Client: How does a helical minibinder grip a site where exposed strand backbone and phenylalanines lie among charged side chains? The target is ureidoglycolate hydrolase from the Rhizobium/Agrobacterium group.

Target sequence: MDRIIQPLTQREFAGFGDVIEHEGDQRRRALSIDFIDAQDDMRRAFWVSKVSEAATLPTKVTQLERHPYSDQGFVPLRDTRFLVVVCPDDAKGDPDVERIKAFVAEPGQGVIYRRNVWHAPLSALTAPAEFFVTMGVTDKADNDEFFELATPLGISSGG

Starting binder: SSSSGSPPPSPSEIAELRALMDELESLYKAAGADEDAPESAYLRIVELMNTITRMFAARGFSLEDGRRHRELFFAARRVRQAYRERKEAQQ

Structure prediction before any mutation:
Amino acid sequence: MDRIIQPLTQREFAGFGDVIEHEGDQRRRALSIDFIDAQDDMRRAFWVSKVSEAATLPTKVTQLERHPYSDQGFVPLRDTRFLVVVCPDDAKGDPDVERIKAFVAEPGQGVIYRRNVWHAPLSALTAPAEFFVTMGVTDKADNDEFFELATPLGISSGG
Amino acid sequence: SSSSGSPPPSPSEIAELRALMDELESLYKAAGADEDAPESAYLRIVELMNTITRMFAARGFSLEDGRRHRELFFAARRVRQAYRERKEAQQ
């Protein structure tokens, strides 16, 4: 098992994006989900993704993905625990797998991945789960990049 | 690091991309048909999957080429997953 989950906190996640939750005493906490103007048809999209089957820890991550044109936001619609796995780039722009971080998001937390951040595909620990998803989209370019891990990464609770 | 606003590829870059996609397709189909395919074939498959991804990160290839890449990537991943399951069952 190569990574032990940790709680999802803004401090530990800050290099990869934002945790969607309220902090502090002000009435609202400002967040953003942006996209770059890479194609003349870039537009904001929203949908609901269904996850019918929960992952059980320990689990394996075999692939990472990123979105070159847009941030991406996920907000669970129900009390949901879900995995958040993120990775910095190495010198070639590939995932630096030695620096992968794994988090568990608890009920009441969503995430924003910044544009071009390597992350694991959506995986929930409770099911059925439904996520409000928002990002910039285009019909004129591919906004998904994938990386295949030569060796699967184990994710565990440390039990 | 990746860059935003990828420039269009040259004709030779398009030809190279399509040759690499052809090789990937041939390799994963051969490996999927042969349970005794060597580990080196699977390592080459991963190398091609990730090399092609980097080419797409660097250049604005056509949507048709992108759709083909996406299909090949996930097909190759399924072949690799089957291999790993066979090897884990042998432990």

Consultant: It has to compensate for the water it strips from polar groups. The structures and binding effects we discuss are inferred by computation, not observed. Each mutant is made from the best design so far, our baseline, and compared with it.

Client: Take A57L, L63V and G66D. Binder Ala57 grazes target Arg66 and Glu145, Leu63 rests on target Lys140 and Ala141, and Gly66 brushes target Asp142. Which way, if any, would binding move?

Consultant: Sharply downward, by prediction, with no reliable pose. An aspartate might repel target Asp142, but the three changes aren't separated.

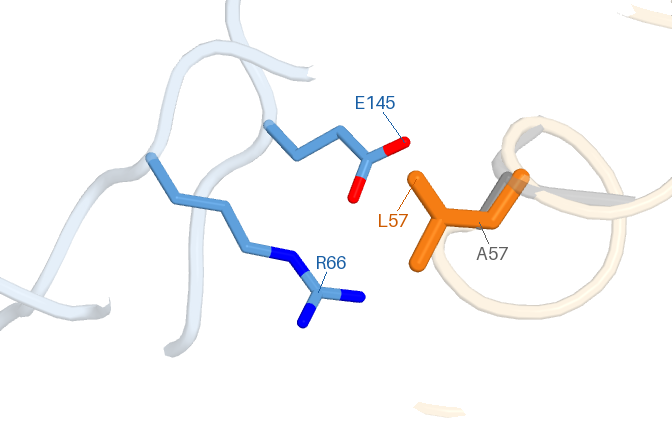
A57L overlaid on the baseline pose, with the old side chain gray, the new one orange, and target Arg66 and Glu145 blue. Throughout, dashed lines are the polar contacts of just the one model drawn; the text goes by what most predictions agree on, which may be fewer bonds.

Client: Binder Arg54 pairs with target Asp94 near Lys92, Leu63 meets the target's Lys140 loop, and Arg84 touches target Pro152. Do R54K, L63F and R84M leave affinity intact?

Consultant: Yes, predicted affinity is about level, so the baseline stays. In a shifted pose, Lys54 keeps the salt bridge and bonds to target Lys92's backbone, Phe63 loses steady contact, and Met84 meets target Thr62. Gains may offset losses, which include binder Thr53's hydrogen bond to target Phe146.

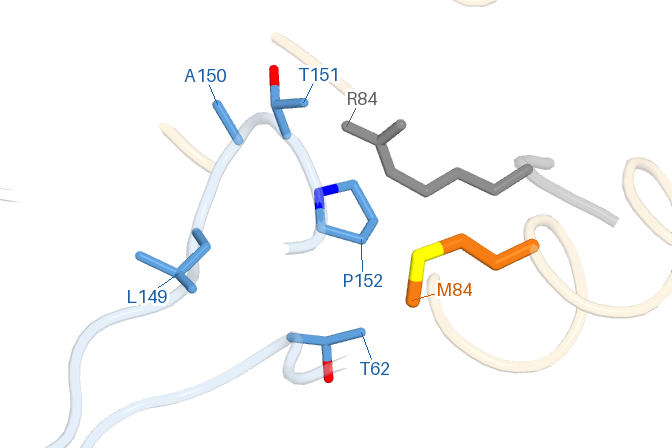
R84M beside target Thr62 and Pro152.

Client: R54N and G66T replace that Asp94 partner and the glycine near target Asp142. Would this mutant bind less or more avidly?

Consultant: Far less avidly, the prediction says, and its placement is uncertain. Lost charge or crowding at binder position 66 could be responsible.

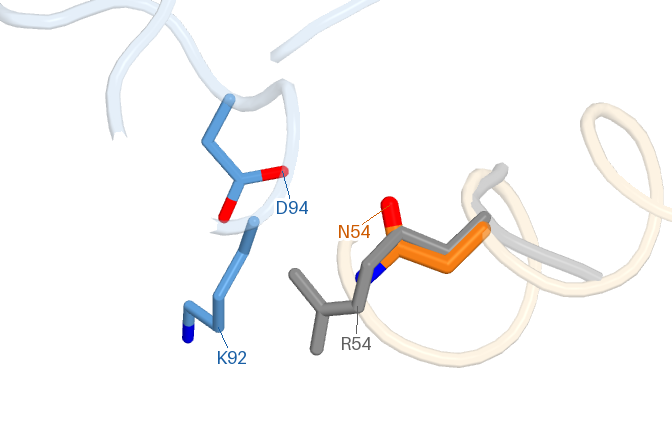
R54N overlaid near target Lys92 and Asp94.

Client: Binder Arg70, on helix 3, forms salt bridges with target Asp142 and Asp144 and lies against Phe146. Where would R70Y take binding?

Consultant: Steeply downward in the model, with no convincing complex. Neutral, bulky tyrosine probably suits this acidic loop poorly.

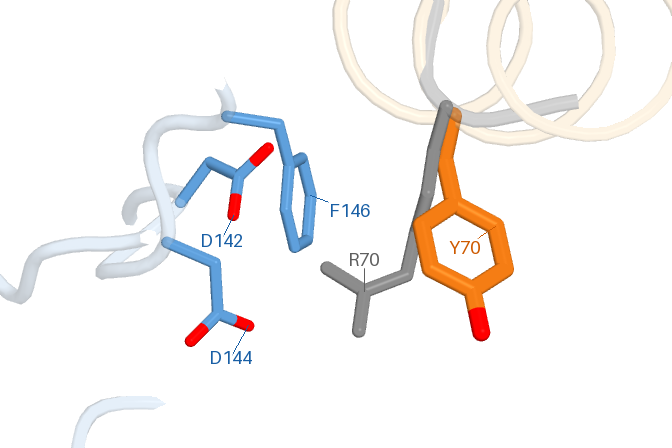
R70Y overlaid near target Asp142, Asp144 and Phe146.

Client: Binder Asn50, on helix 2, touches target Phe147 and hydrogen-bonds to Glu148's backbone. Does affinity survive N50V?

Consultant: No, predicted affinity drops heavily, and no pose is dependable. Valine's side chain cannot hydrogen-bond, which likely leaves the target strand without a partner there.

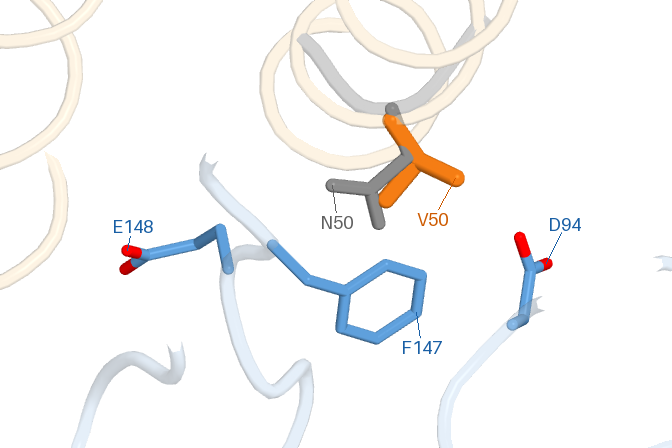
N50V overlaid near target Phe147 and Glu148.

Client: Consider S4Q, R54G and A57R. Binder Ser4, in a loop, skims target Ile36, Arg54 pairs with target Asp94, and Ala57 hardly reaches target Arg66 and Glu145. Less avid or more?

Consultant: Much more avid, as computed, and this becomes the baseline. Gly54 has no steady contact, but Arg57 bridges target Asp94 and Glu145, lies against Gly93 and bonds to Lys92's backbone. That plausibly outweighs repulsion from target Arg66, though the changes come together.

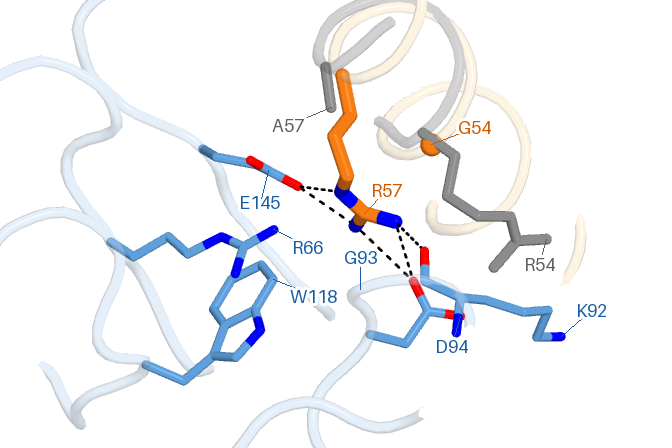
A57R and R54G with target Arg66, Lys92, Asp94 and Glu145.

Client: Binder Gln4 only brushes target Asp37 and Ala38. In what direction would Q4S move binding?

Consultant: Predicted binding stays about put, and the baseline keeps Gln4. Serine merely grazes target Ala38, suggesting the preceding gain comes from the helix 2 pair.

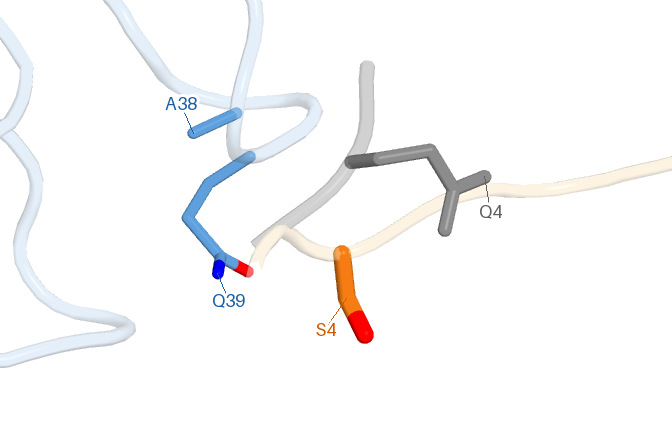
Q4S beside target Ala38 and Gln39.

Client: R57L, G66Y and E88Y alter the binder's bridge to target Asp94 and Glu145, its glycine by Asp142, and its salt bridge to target Lys60. Is affinity preserved?

Consultant: No, it is expected to fall greatly, with no clear docking. Lost charge pairs and added bulk are both suspects.

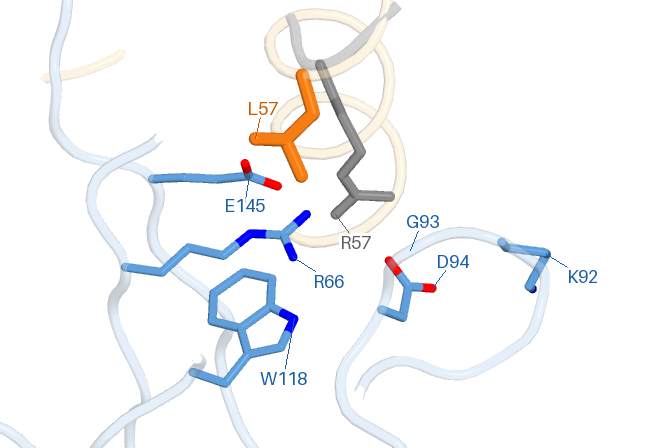
R57L overlaid near target Asp94 and Glu145.

Client: Would R57Q alone, replacing the partner of those two acids, bind less or more avidly?

Consultant: Far less avidly in the prediction, which settles on no pose. Glutamine is polar but shorter and neutral, so arginine's charge and reach probably matter.

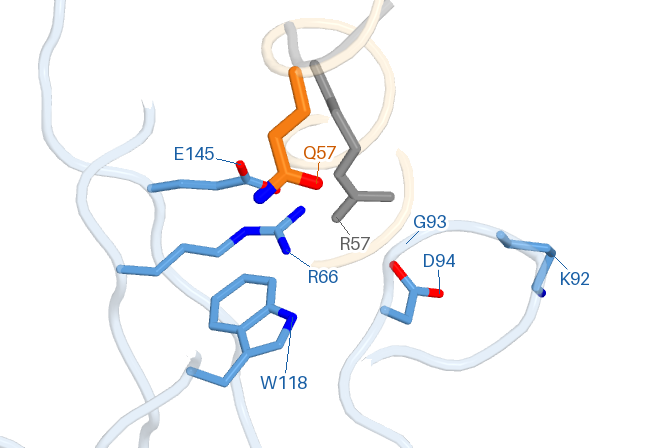
R57Q overlaid near target Lys92, Asp94 and Glu145.

Client: How would Q4S, L27S and R77A move binding? Binder Gln4 skims the target, Leu27 on helix 1 has no steady contact, and Arg77 hydrogen-bonds to target Thr62 and Gln63.

Consultant: Strongly downward, as modelled, without a trustworthy pose. Q4S alone matters little, so I suspect the lost Arg77 bonds, a fold loosened by Ser27, or both.

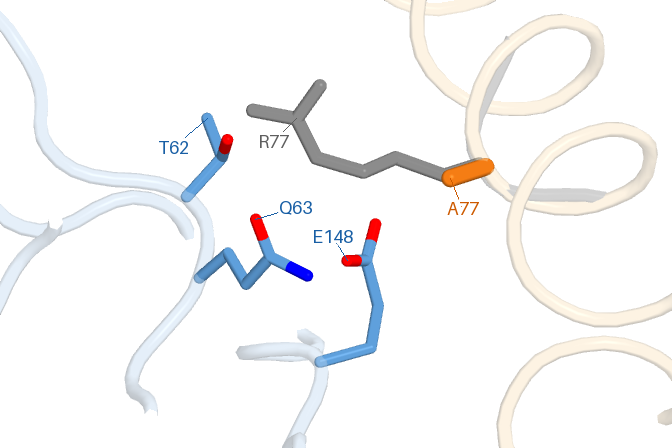
R77A overlaid near target Thr62, Gln63 and Glu148.

Client: Binder Met49 lies against target Glu148. Does M49H leave affinity intact?

Consultant: No, computed affinity plunges, and placement is unresolved. A rigid ring may fit worse than flexible methionine, but that contact hardly explains so large a loss.

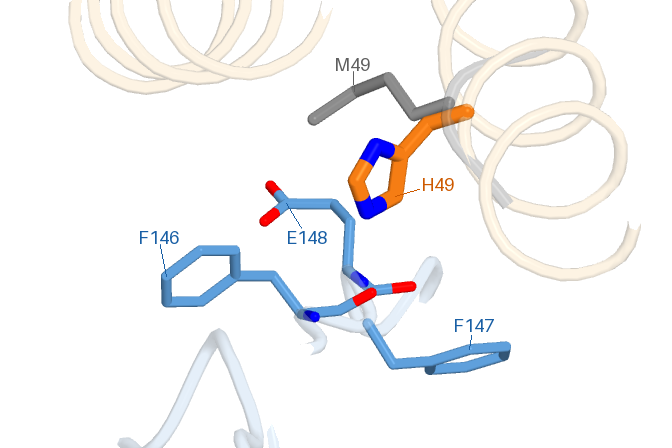
M49H overlaid near target Phe146, Phe147 and Glu148.

Client: R57W, L63Q and R80H replace the binder's partner for target Asp94 and Glu145, its leucine on target Lys140, and Arg80, which pairs with target Glu148 and bonds to nearby backbone. Less or more avid?

Consultant: Much less avid, by prediction, with no credible arrangement. Three patches change at once, so blame can't be assigned.

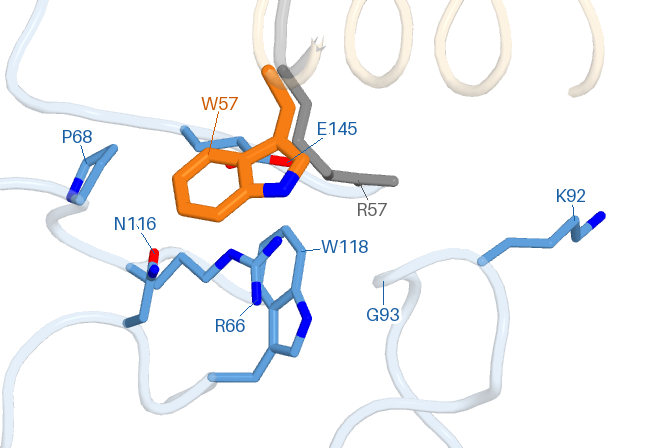
R57W overlaid near target Arg66, Trp118 and Glu145.

Client: And the direction for R57W with R70V? Binder Arg57 holds the same acids, while Arg70 meets target Asp144 and Phe146.

Consultant: Predicted binding goes far downward, leaving no secure pose. Removing positive charge from both acidic patches is a likely cause.

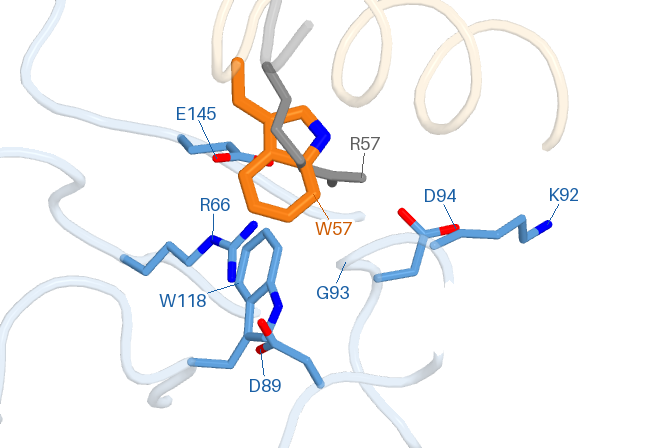
R57W overlaid near target Asp94, Trp118 and Glu145.

Client: Does R70K, at that same contact with target Asp144 and Phe146, leave affinity unchanged?

Consultant: No, predicted affinity actually increases, making this the baseline. Lys70 pairs with target Asp142, bonds to Asp144's backbone and still lies on Phe146. Its compact charged tip may fit the loop better.

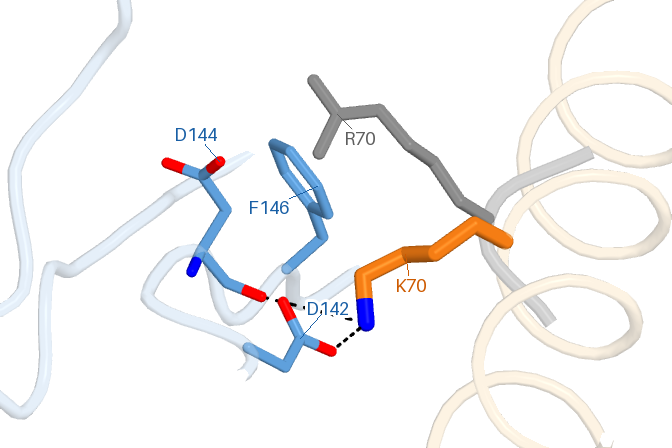
R70K with target Asp142, Asp144 and Phe146.

Client: Binder Gln4 now grazes target Ile36, Ala38 and Tyr69, and Arg57 retains its salt bridges. Would Q4I with R57N bind less or more avidly?

Consultant: Far less avidly, the model suggests, and no pose is persuasive. Short, neutral asparagine probably shares glutamine's problem at position 57, though it isn't isolated here.

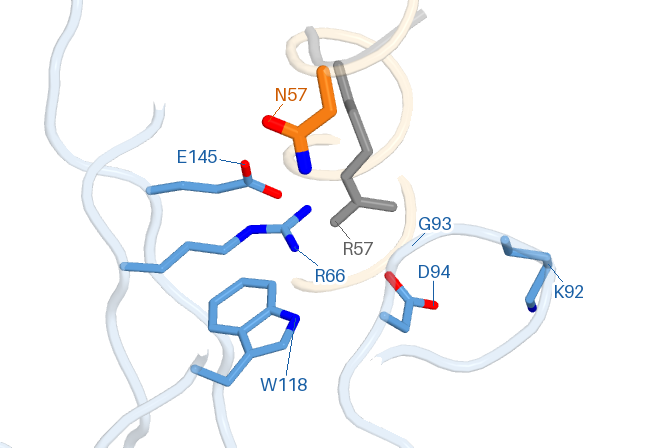
R57N overlaid near target Asp94 and Glu145.

Client: Q4R, N50L and R57M change those same binder positions plus the asparagine bonded to target Glu148. Which way does binding go?

Consultant: Sharply downward in the prediction, with docking uncertain. Hydrophobic side chains at 50 and 57 presumably cannot replace the polar links.

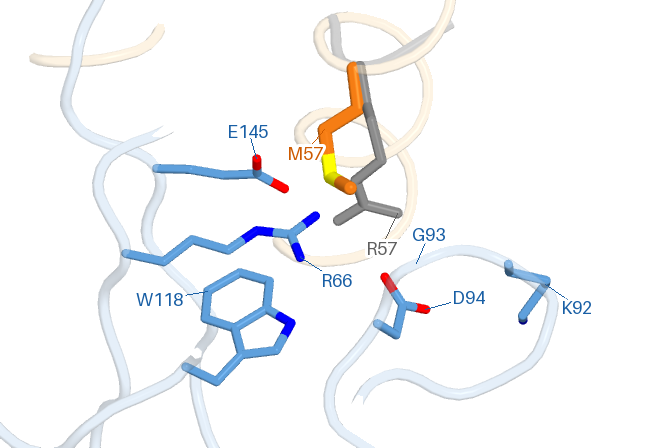
R57M overlaid near target Lys92, Asp94 and Glu145.

Client: Binder Val46 touches target Glu148 and Ala150, Asn50 holds the target strand, and Arg84 rests on target Pro152. Does affinity withstand V46R, N50R and R84Y?

Consultant: No, a large drop is predicted, with no well-defined complex. Despite the nearby acids, larger side chains may crowd the strand.

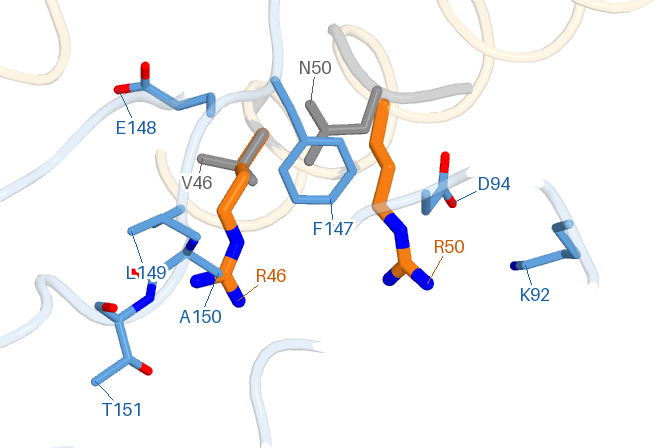
V46R and N50R overlaid near target Phe147, Glu148 and Ala150.

Client: Binder Gly54 has no steady contact, while Arg80 pairs with target Glu148 and bonds to Leu149's backbone. Would G54R with R80L bind less or more avidly?

Consultant: More avidly, by prediction, so both are carried forward. Arg54 regains target Asp94, Leu80 rests against target Glu148, and binder Arg84 takes over the Leu149 backbone bond. With binder Arg77 and Arg84 pairing with Glu148, charge at 80 may be dispensable, but neither change earns separate credit.

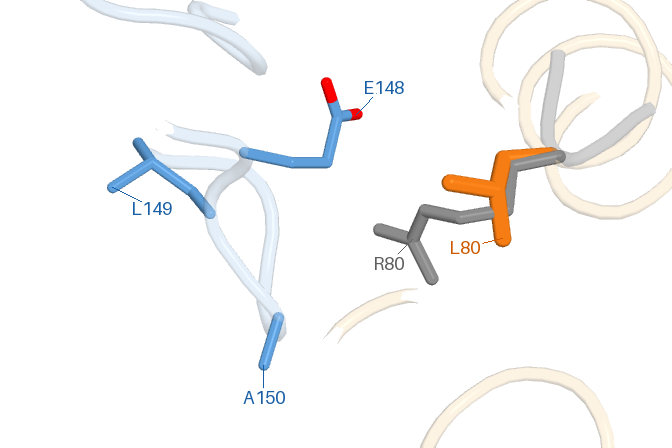
R80L with target Glu148, Leu149 and Ala150.

Client: Which design is best overall?

Consultant: That one, predicted to bind far better than the start. Its net changes are S4Q, A57R, R70K and R80L: SSSQGSPPPSPSEIAELRALMDELESLYKAAGADEDAPESAYLRIVELMNTITRMFRARGFSLEDGRRHKELFFAARRVLQAYRERKEAQQ

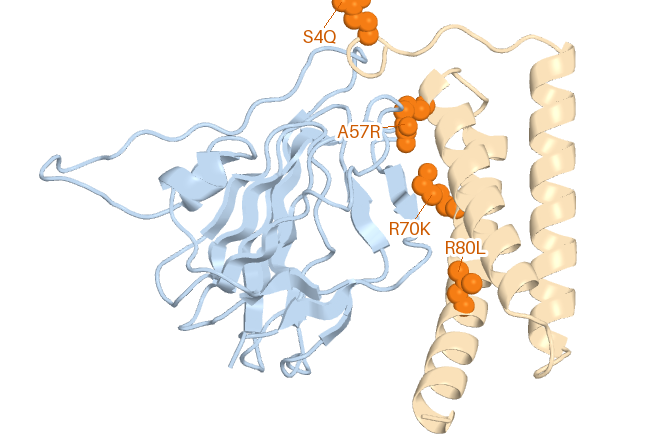
The final complex, target pale blue and binder pale orange, with side chains that differ from the start as orange spheres.

Client: So what does this target want?

Consultant: The predictions favor two helices laid along target Glu145 to Glu148. Binder Asn50 and Thr53 supply small polar side chains for backbone hydrogen bonds, while Val46, Met49, Phe73, Phe74 and Leu80 provide nonpolar packing. Around them, positive charges meet target acids: Arg57 at Asp94 and Glu145, Arg54 at Asp94, lysine in preference to arginine at 70 by Asp142, and Arg77 and Arg84 at Glu148.

They disfavor neutral replacements for binder Arg57 or Lys70, losing Asn50, and histidine at 49. Enlarging binder Gly66 or removing Arg77 also looks risky, although that evidence comes only from combined changes.